The nanobody covered a patch of strands and flanking loops on a DUF1488 family protein from a Hyphomicrobiales bacterium, a surface that mixed hydrophobic side chains with charged ones. All structures and changes in binding described here came from computation, not from experiment.

Target sequence: MPLRRLKDMYLLQDGVRFLMVDDEGSTLICRVSHEALRDQADRLHFVATDDAIFEEYRELIEDIASEAFDAGGPLDHQGRILVTSEAMARATRSA

Starting nanobody: DVQLVESGGGLVQPGGSLRLSCAASESILSLKFIAWYRQGPGEQRELVAVIESDGGLMYADSVKGRFTISRDNAKNMVYLLMSNLRPEDTAVYYCNRDGKSPWGQGTQVTVSS

Predicted structure:
């Protein structure tokens, strides 16, 4: 079951933290790592800030977060749903 | 299991300030985050501000730069300092740990000339 974007807001800290909501109405905090964002830009041969990369790929990142939620992980050390470099690489190859 | 009780609301003129309090029945250290929501007349409840257990902060665009969320772990309190209040900030304010029931009674903030 897909998560939905809760608000447009996000926090630049250790990558990007962002908010989603599940089908029961629970607020969830998700994170895409700095490594994941940097590796995405490297893979596609451009340089940008974490917020610029996040905004460009936000829908993809949110889809990956939904898949991670359904799979029960991965999570970061604070229990946030974690979008990893590996997951972004995999999703980019499938596109 | 954890109960959150809101207080500190009131009537204030535009441009004024208020500090809302959220008192927890148990240690807030065990919570991943606490958030403030608000519901204005005839509106749906909306997220206003989030504070994470590691101190991460997120704010809705409508309040950024005017509101400050903070926590006092020793007192099991979360606060919302509201500055430069506007009539559109009029709402019942709630603190909550996951955005779902149960909700507290909330605390009314009314911004009116």
């Amino acid at each position: 079951m897909p998560l939905r974007r809760l608000k447009d807001m996000y926090l630049l800290q250790d990558g990007v933290r962002f908010l989603m909501v599940d089908d029961e109405g629970s607020t969830l905090i998700c994170r895409v790592s700095h490594e994941a964002l940097r590796d995405q830009a490297d893979r596609l041969h451009f340089v940008a800030t974490d917020d610029a990369i996040f905004e460009e790929y936000r829908e993809l990142i949110e889809d990956i977060a939904s898949e991670a939620f359904d799979a029960g992980g991965p999570l970061d050390h604070q229990g946030r749903i974690l979008v990893t470099s590996e997951a972004m690489a995999r999703a980019t190859r499938s596109a | 299991d954890v109960q959150l009780v809101e207080s500190g609301g009131g009537l204030v003129q535009p441009g004024g300030s208020l500090r809302l309090s959220c008192a927890a029945s148990e240690s807030i250290l065990s919570l991943k985050f606490i958030a403030w929501y608000r519901q204005g007349p005839g509106e749906q409840r909306e997220l206003v501000a989030v504070i994470e257990s590691d101190g991460g902060l997120m704010y809705a665009d409508s309040v950024k730069g005017r509101f400050t969320i903070s926590r006092d772990n020793a007192k099991n309190m979360v606060y919302l300092l509201m500055s430069n209040l506007r009539p559109e900030d009029t709402a019942v304010y709630y603190c909550n740990r996951d955005g779902k029931s149960p909700w507290g009674q909330g605390t009314q903030v009314t911004v009116s000339s």

Residues were numbered sequentially along each chain, not by an antibody scheme. Every replacement was made in the binder, and each candidate was compared with the current lead, initially the starting nanobody.

The first candidate, D54G, was predicted to destabilize the complex greatly. Asp54 in CDR2 had formed salt bridges with target Arg17 and Arg80. Glycine offered these arginines no side chain to pair with, and no reliable binding geometry emerged.

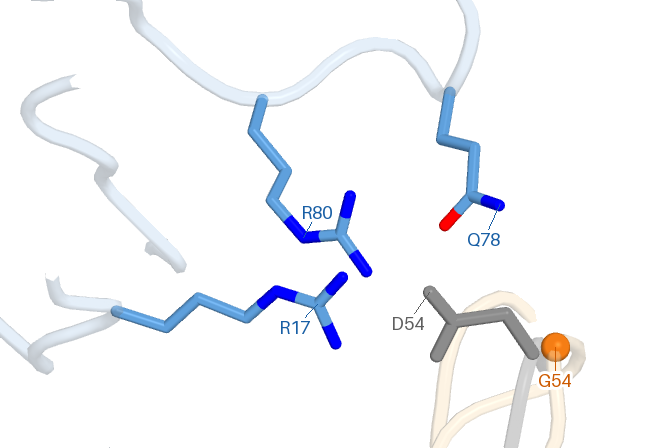
D54G near target Arg17, Gln78 and Arg80, with the old side chain gray, the new residue orange and target residues blue. Here and below, any dashes link polar atoms that lie close in one sampled model; the text follows the consensus of the predictions, so the two can differ.

With F33Q and S53T together, the modelled interaction got weaker. In CDR1, Phe33 had packed against target Thr27 and Ile29; glutamine still reached Ile29 but hydrogen bonded to the Thr27 backbone. In CDR2, threonine lost the hydrogen bond from Ser53 to target Gln78. Either that loss or the missing aromatic ring could have been responsible.

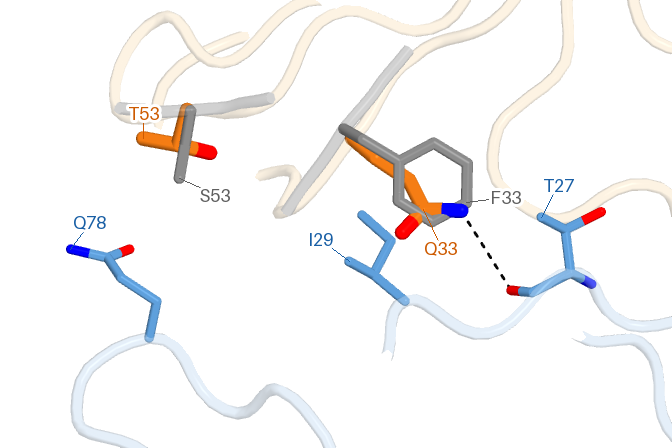
F33Q and S53T beside target Thr27, Ile29 and Gln78.

D54Q scored far below the lead and could not be placed on the target with confidence. Glutamine can hydrogen bond, but it is longer than aspartate and uncharged. Taken with the glycine result, this suggested that target Arg17 and Arg80 needed a negative partner here.

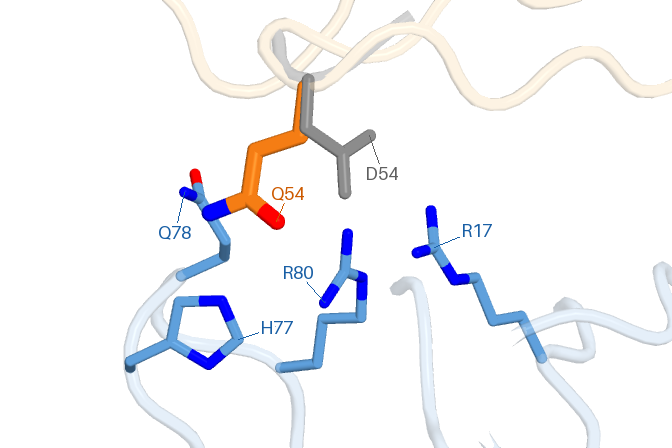
D54Q laid onto the lead's pose, with target Arg17, His77, Gln78 and Arg80.

Predicted binding was much weaker with E52L. Glu52 in CDR2 had paired with the same arginines while lying against target Ile29, and leucine preserved only the Ile29 contact. Binder Ser53 also let go of Gln78, and binder Met58 traded target Tyr10 for Arg17. Hydrophobic packing apparently could not substitute for the charge.

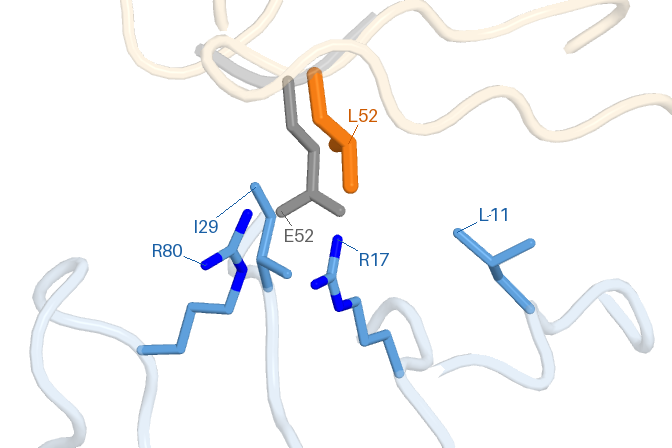
E52L among target Leu11, Arg17, Ile29 and Arg80.

The pair F33R and V50I was predicted to be very harmful, leaving no dependable model of the complex. Arginine put a positive charge where Phe33 had met target Thr27 and Ile29, while isoleucine enlarged a CDR2 residue that had grazed Leu19 and Ile29. Charge or crowding might have been the cause.

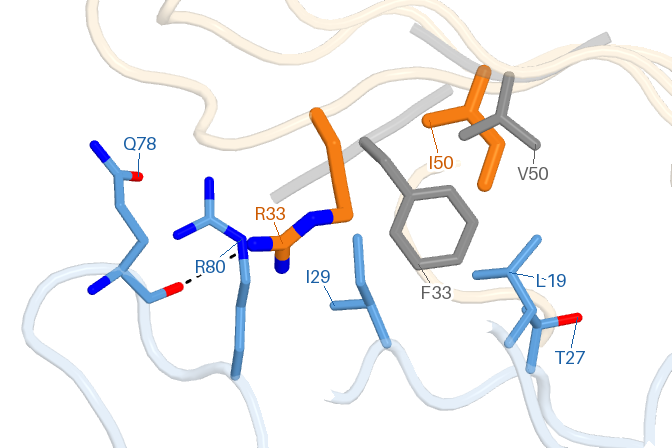
F33R and V50I with target Leu19, Thr27, Ile29, Gln78 and Arg80.

Y59F, in CDR2, was predicted to be harmless but no improvement, so the lead stayed. Both rings only brushed target Met9, and the tyrosine hydroxyl appeared dispensable.

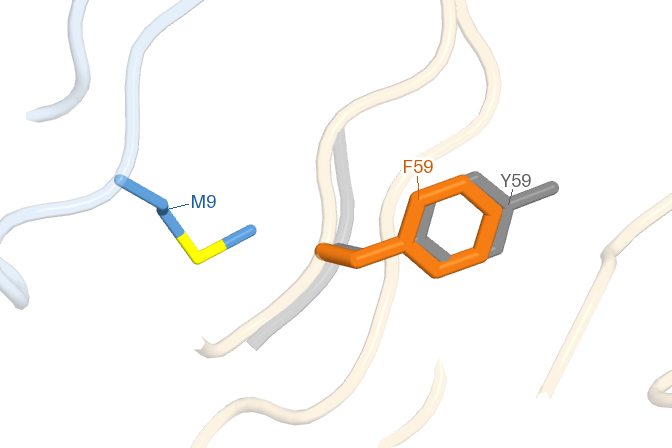
Y59F next to target Met9.

A candidate combining L57V and D98N scored above the starting nanobody and became the current lead. CDR2 position 57 remained at the fringe of target Leu11. In CDR3, Asn98 kept the hydrogen bond that Asp98 had made with target Thr27, a backbone-to-backbone link that does not use the side chain. The contacts did not explain the gain or assign it to either replacement.

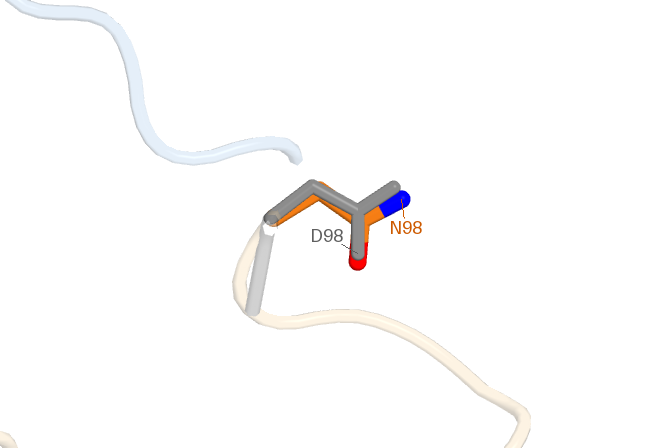
D98N, with no target residue near enough to be drawn.

G56S with G99A made the modelled interaction far weaker, and no convincing pose was found. Gly56 in CDR2 had skimmed target Leu11 and Arg17, and Gly99 in CDR3 had skimmed Gly25 and Thr27. Glycine permits close approach and unusual backbone angles, which at least one of these sites may have required.

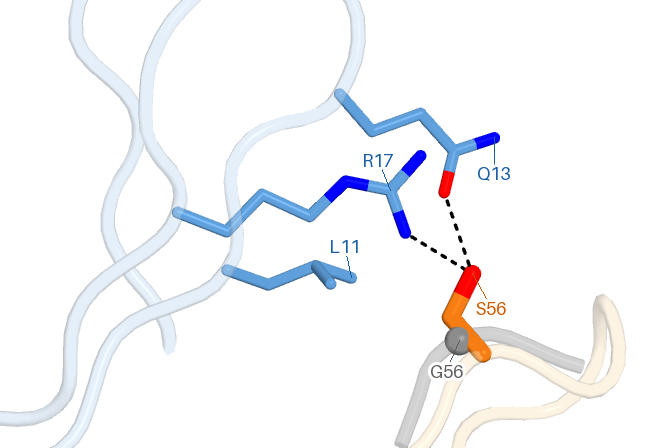
G56S near target Leu11, Gln13 and Arg17.

Together, S53G and G56L were predicted to destabilize the complex severely. Ser53 had only lightly touched target Gln78 in this lead, and glycine made no lasting contact. Leu56 packed against target Leu11, Gln13 and Arg17, so added contact was no guarantee of improvement. Moving the glycine may have distorted the loop carrying Glu52 and Asp54.

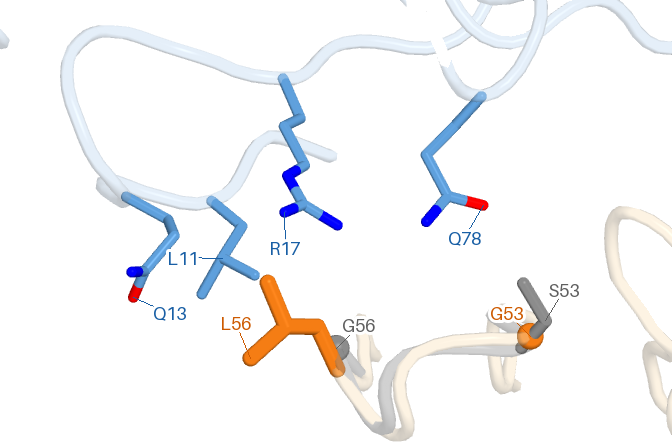
G56L and S53G with target Leu11, Gln13, Arg17 and Gln78.

The candidate bearing E52Y and G99V scored far below the lead. The nanobody settled in a different pose: Tyr52 lay against target Glu67 and Arg90, while Val99 packed on Ala71 and made a backbone hydrogen bond with Asp70. These contacts evidently did not compensate for giving up the Glu52 salt bridges.

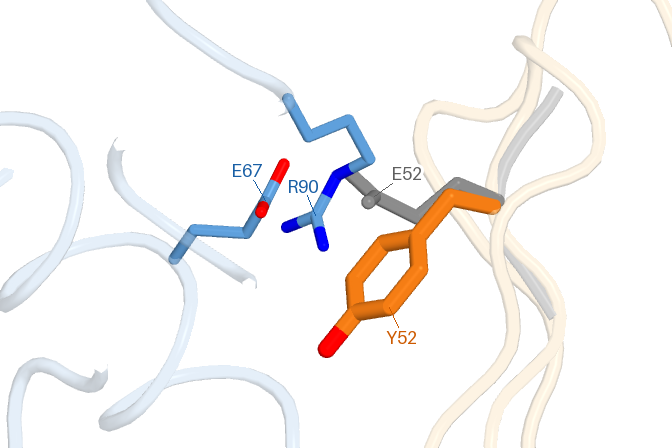
E52Y beside target Glu67 and Arg90, with the lead superimposed on the candidate's pose.

E52Y alone also gave much weaker predicted binding, this time without a trustworthy pose. The tyrosine was therefore sufficient to do damage. Like leucine, it lacked the carboxylate that had engaged target Arg17 and Arg80.

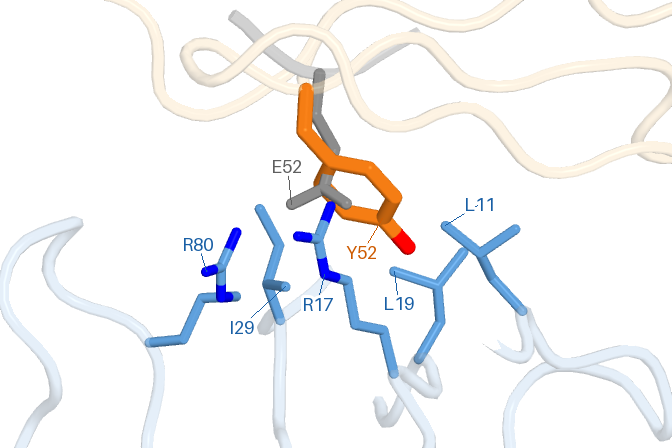
E52Y among target Leu11, Arg17, Leu19, Ile29 and Arg80.

V57I and K100R were jointly predicted to stabilize the complex, and both were carried forward. Ile57 still barely reached target Leu11. In CDR3, Arg100 did what lysine had done, lying along target Glu24, Gly25 and Ser26, with a salt bridge to Glu24 and a hydrogen bond to Ser26. Arginine's broader charged group may have suited this site, but the unchanged contacts left the source of the gain open.

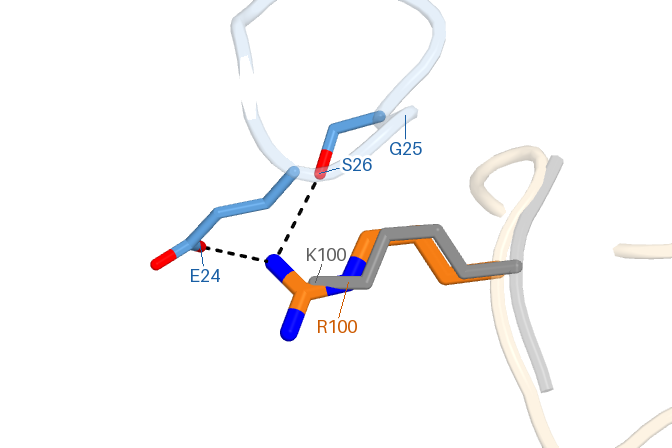
K100R against target Glu24, Gly25 and Ser26.

The modelled interaction got stronger with K32Q, which joined the lead. Lys32 in CDR1 had hardly touched target Gln78 and Gly79, whereas glutamine hydrogen bonded to their backbone. Its neutral amide probably fitted this loop better, and removing a positive charge near target Arg80 may also have helped.

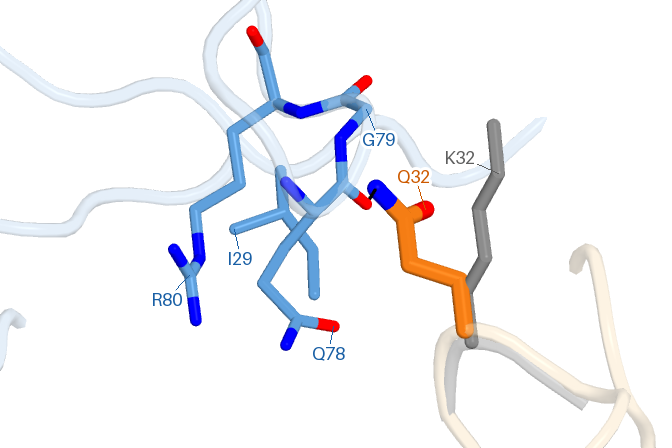
K32Q near target Ile29, Gln78, Gly79 and Arg80.

Predicted binding fell sharply with M58I and R100Y. The flexible Met58 in CDR2 had spread across target Met9, Tyr10, Leu11, Arg17 and Leu19; the shorter, branched isoleucine missed Tyr10 and Arg17. Tyr100 retained only packing on target Ser26, losing the Glu24 salt bridge and the hydrogen bond. Binder Leu47 also shifted from Met9 to Lys7. Either replacement could have accounted for the decline.

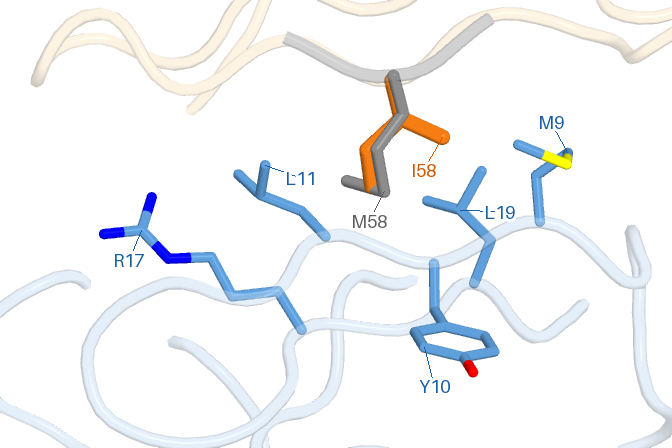
M58I over target Met9, Tyr10, Leu11, Arg17 and Leu19.

S53R scored about level with the lead and was not kept. Arginine hydrogen bonded to target Gln78 as serine had, although binder Met58 lost touch with Met9. The position seemed to have room for a long polar side chain.

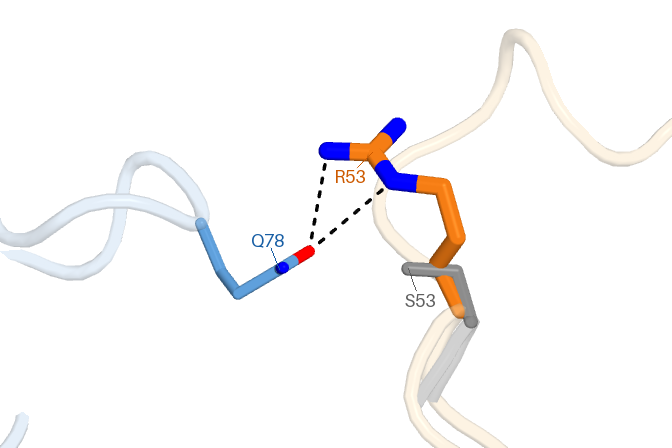
S53R beside target Gln78.

Y59I was predicted to be helpful and was adopted. Isoleucine, like tyrosine, only grazed target Met9, but its neighbors changed: binder Val50 now packed on target Leu19, and framework Leu47 left Leu6 and Met9 for Lys7. Since phenylalanine had made no difference in an earlier lead, replacing the ring with a smaller, branched group may have let the surfaces settle more favorably.

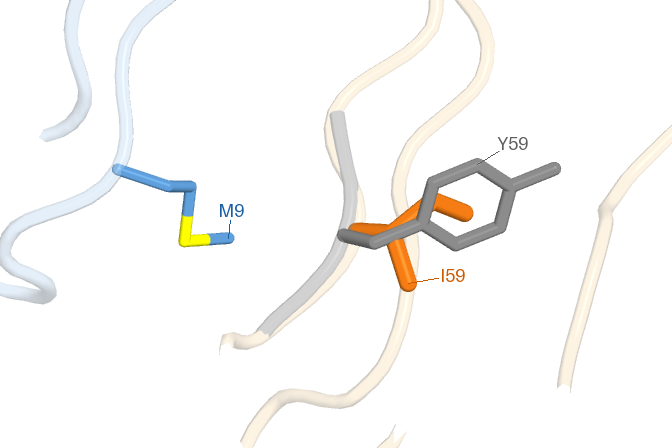
Y59I next to target Met9.

This candidate was the best overall. It carried K32Q, L57I, Y59I, D98N and K100R, had a confidently modelled interface, and was predicted to bind far more strongly than the starting nanobody.

Final nanobody: DVQLVESGGGLVQPGGSLRLSCAASESILSLQFIAWYRQGPGEQRELVAVIESDGGIMIADSVKGRFTISRDNAKNMVYLLMSNLRPEDTAVYYCNRNGRSPWGQGTQVTVSS

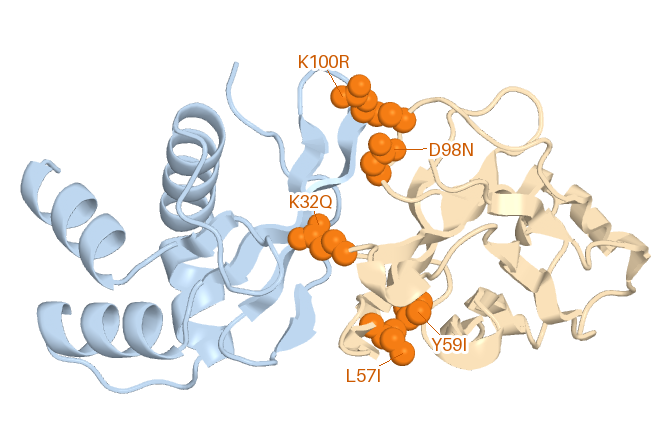
The final complex, with the target pale blue, the binder pale orange and side chains that differ from the start as orange spheres.

Above all, the predictions favored acidic side chains at binder positions 52 and 54, facing target Arg17 and Arg80, even though Asp54 lay close to target Asp14. They also favored a neutral amide at 32 for the Gln78–Gly79 backbone and isoleucine at 59. Less certainly, because the evidence came from paired replacements, they favored aromatic Phe33 over target Thr27 and Ile29, flexible Met58 on the patch around Leu11 and Leu19, and a positive residue at 100 for Glu24. The Asn98 backbone and framework Tyr37 held target Thr27, and framework Glu46 paired with Lys7, though the framework positions were never varied. The clearest change to avoid was loss of charge at 52 or 54, and every candidate that replaced Gly56 or Gly99, always alongside another change, also had much weaker predicted binding.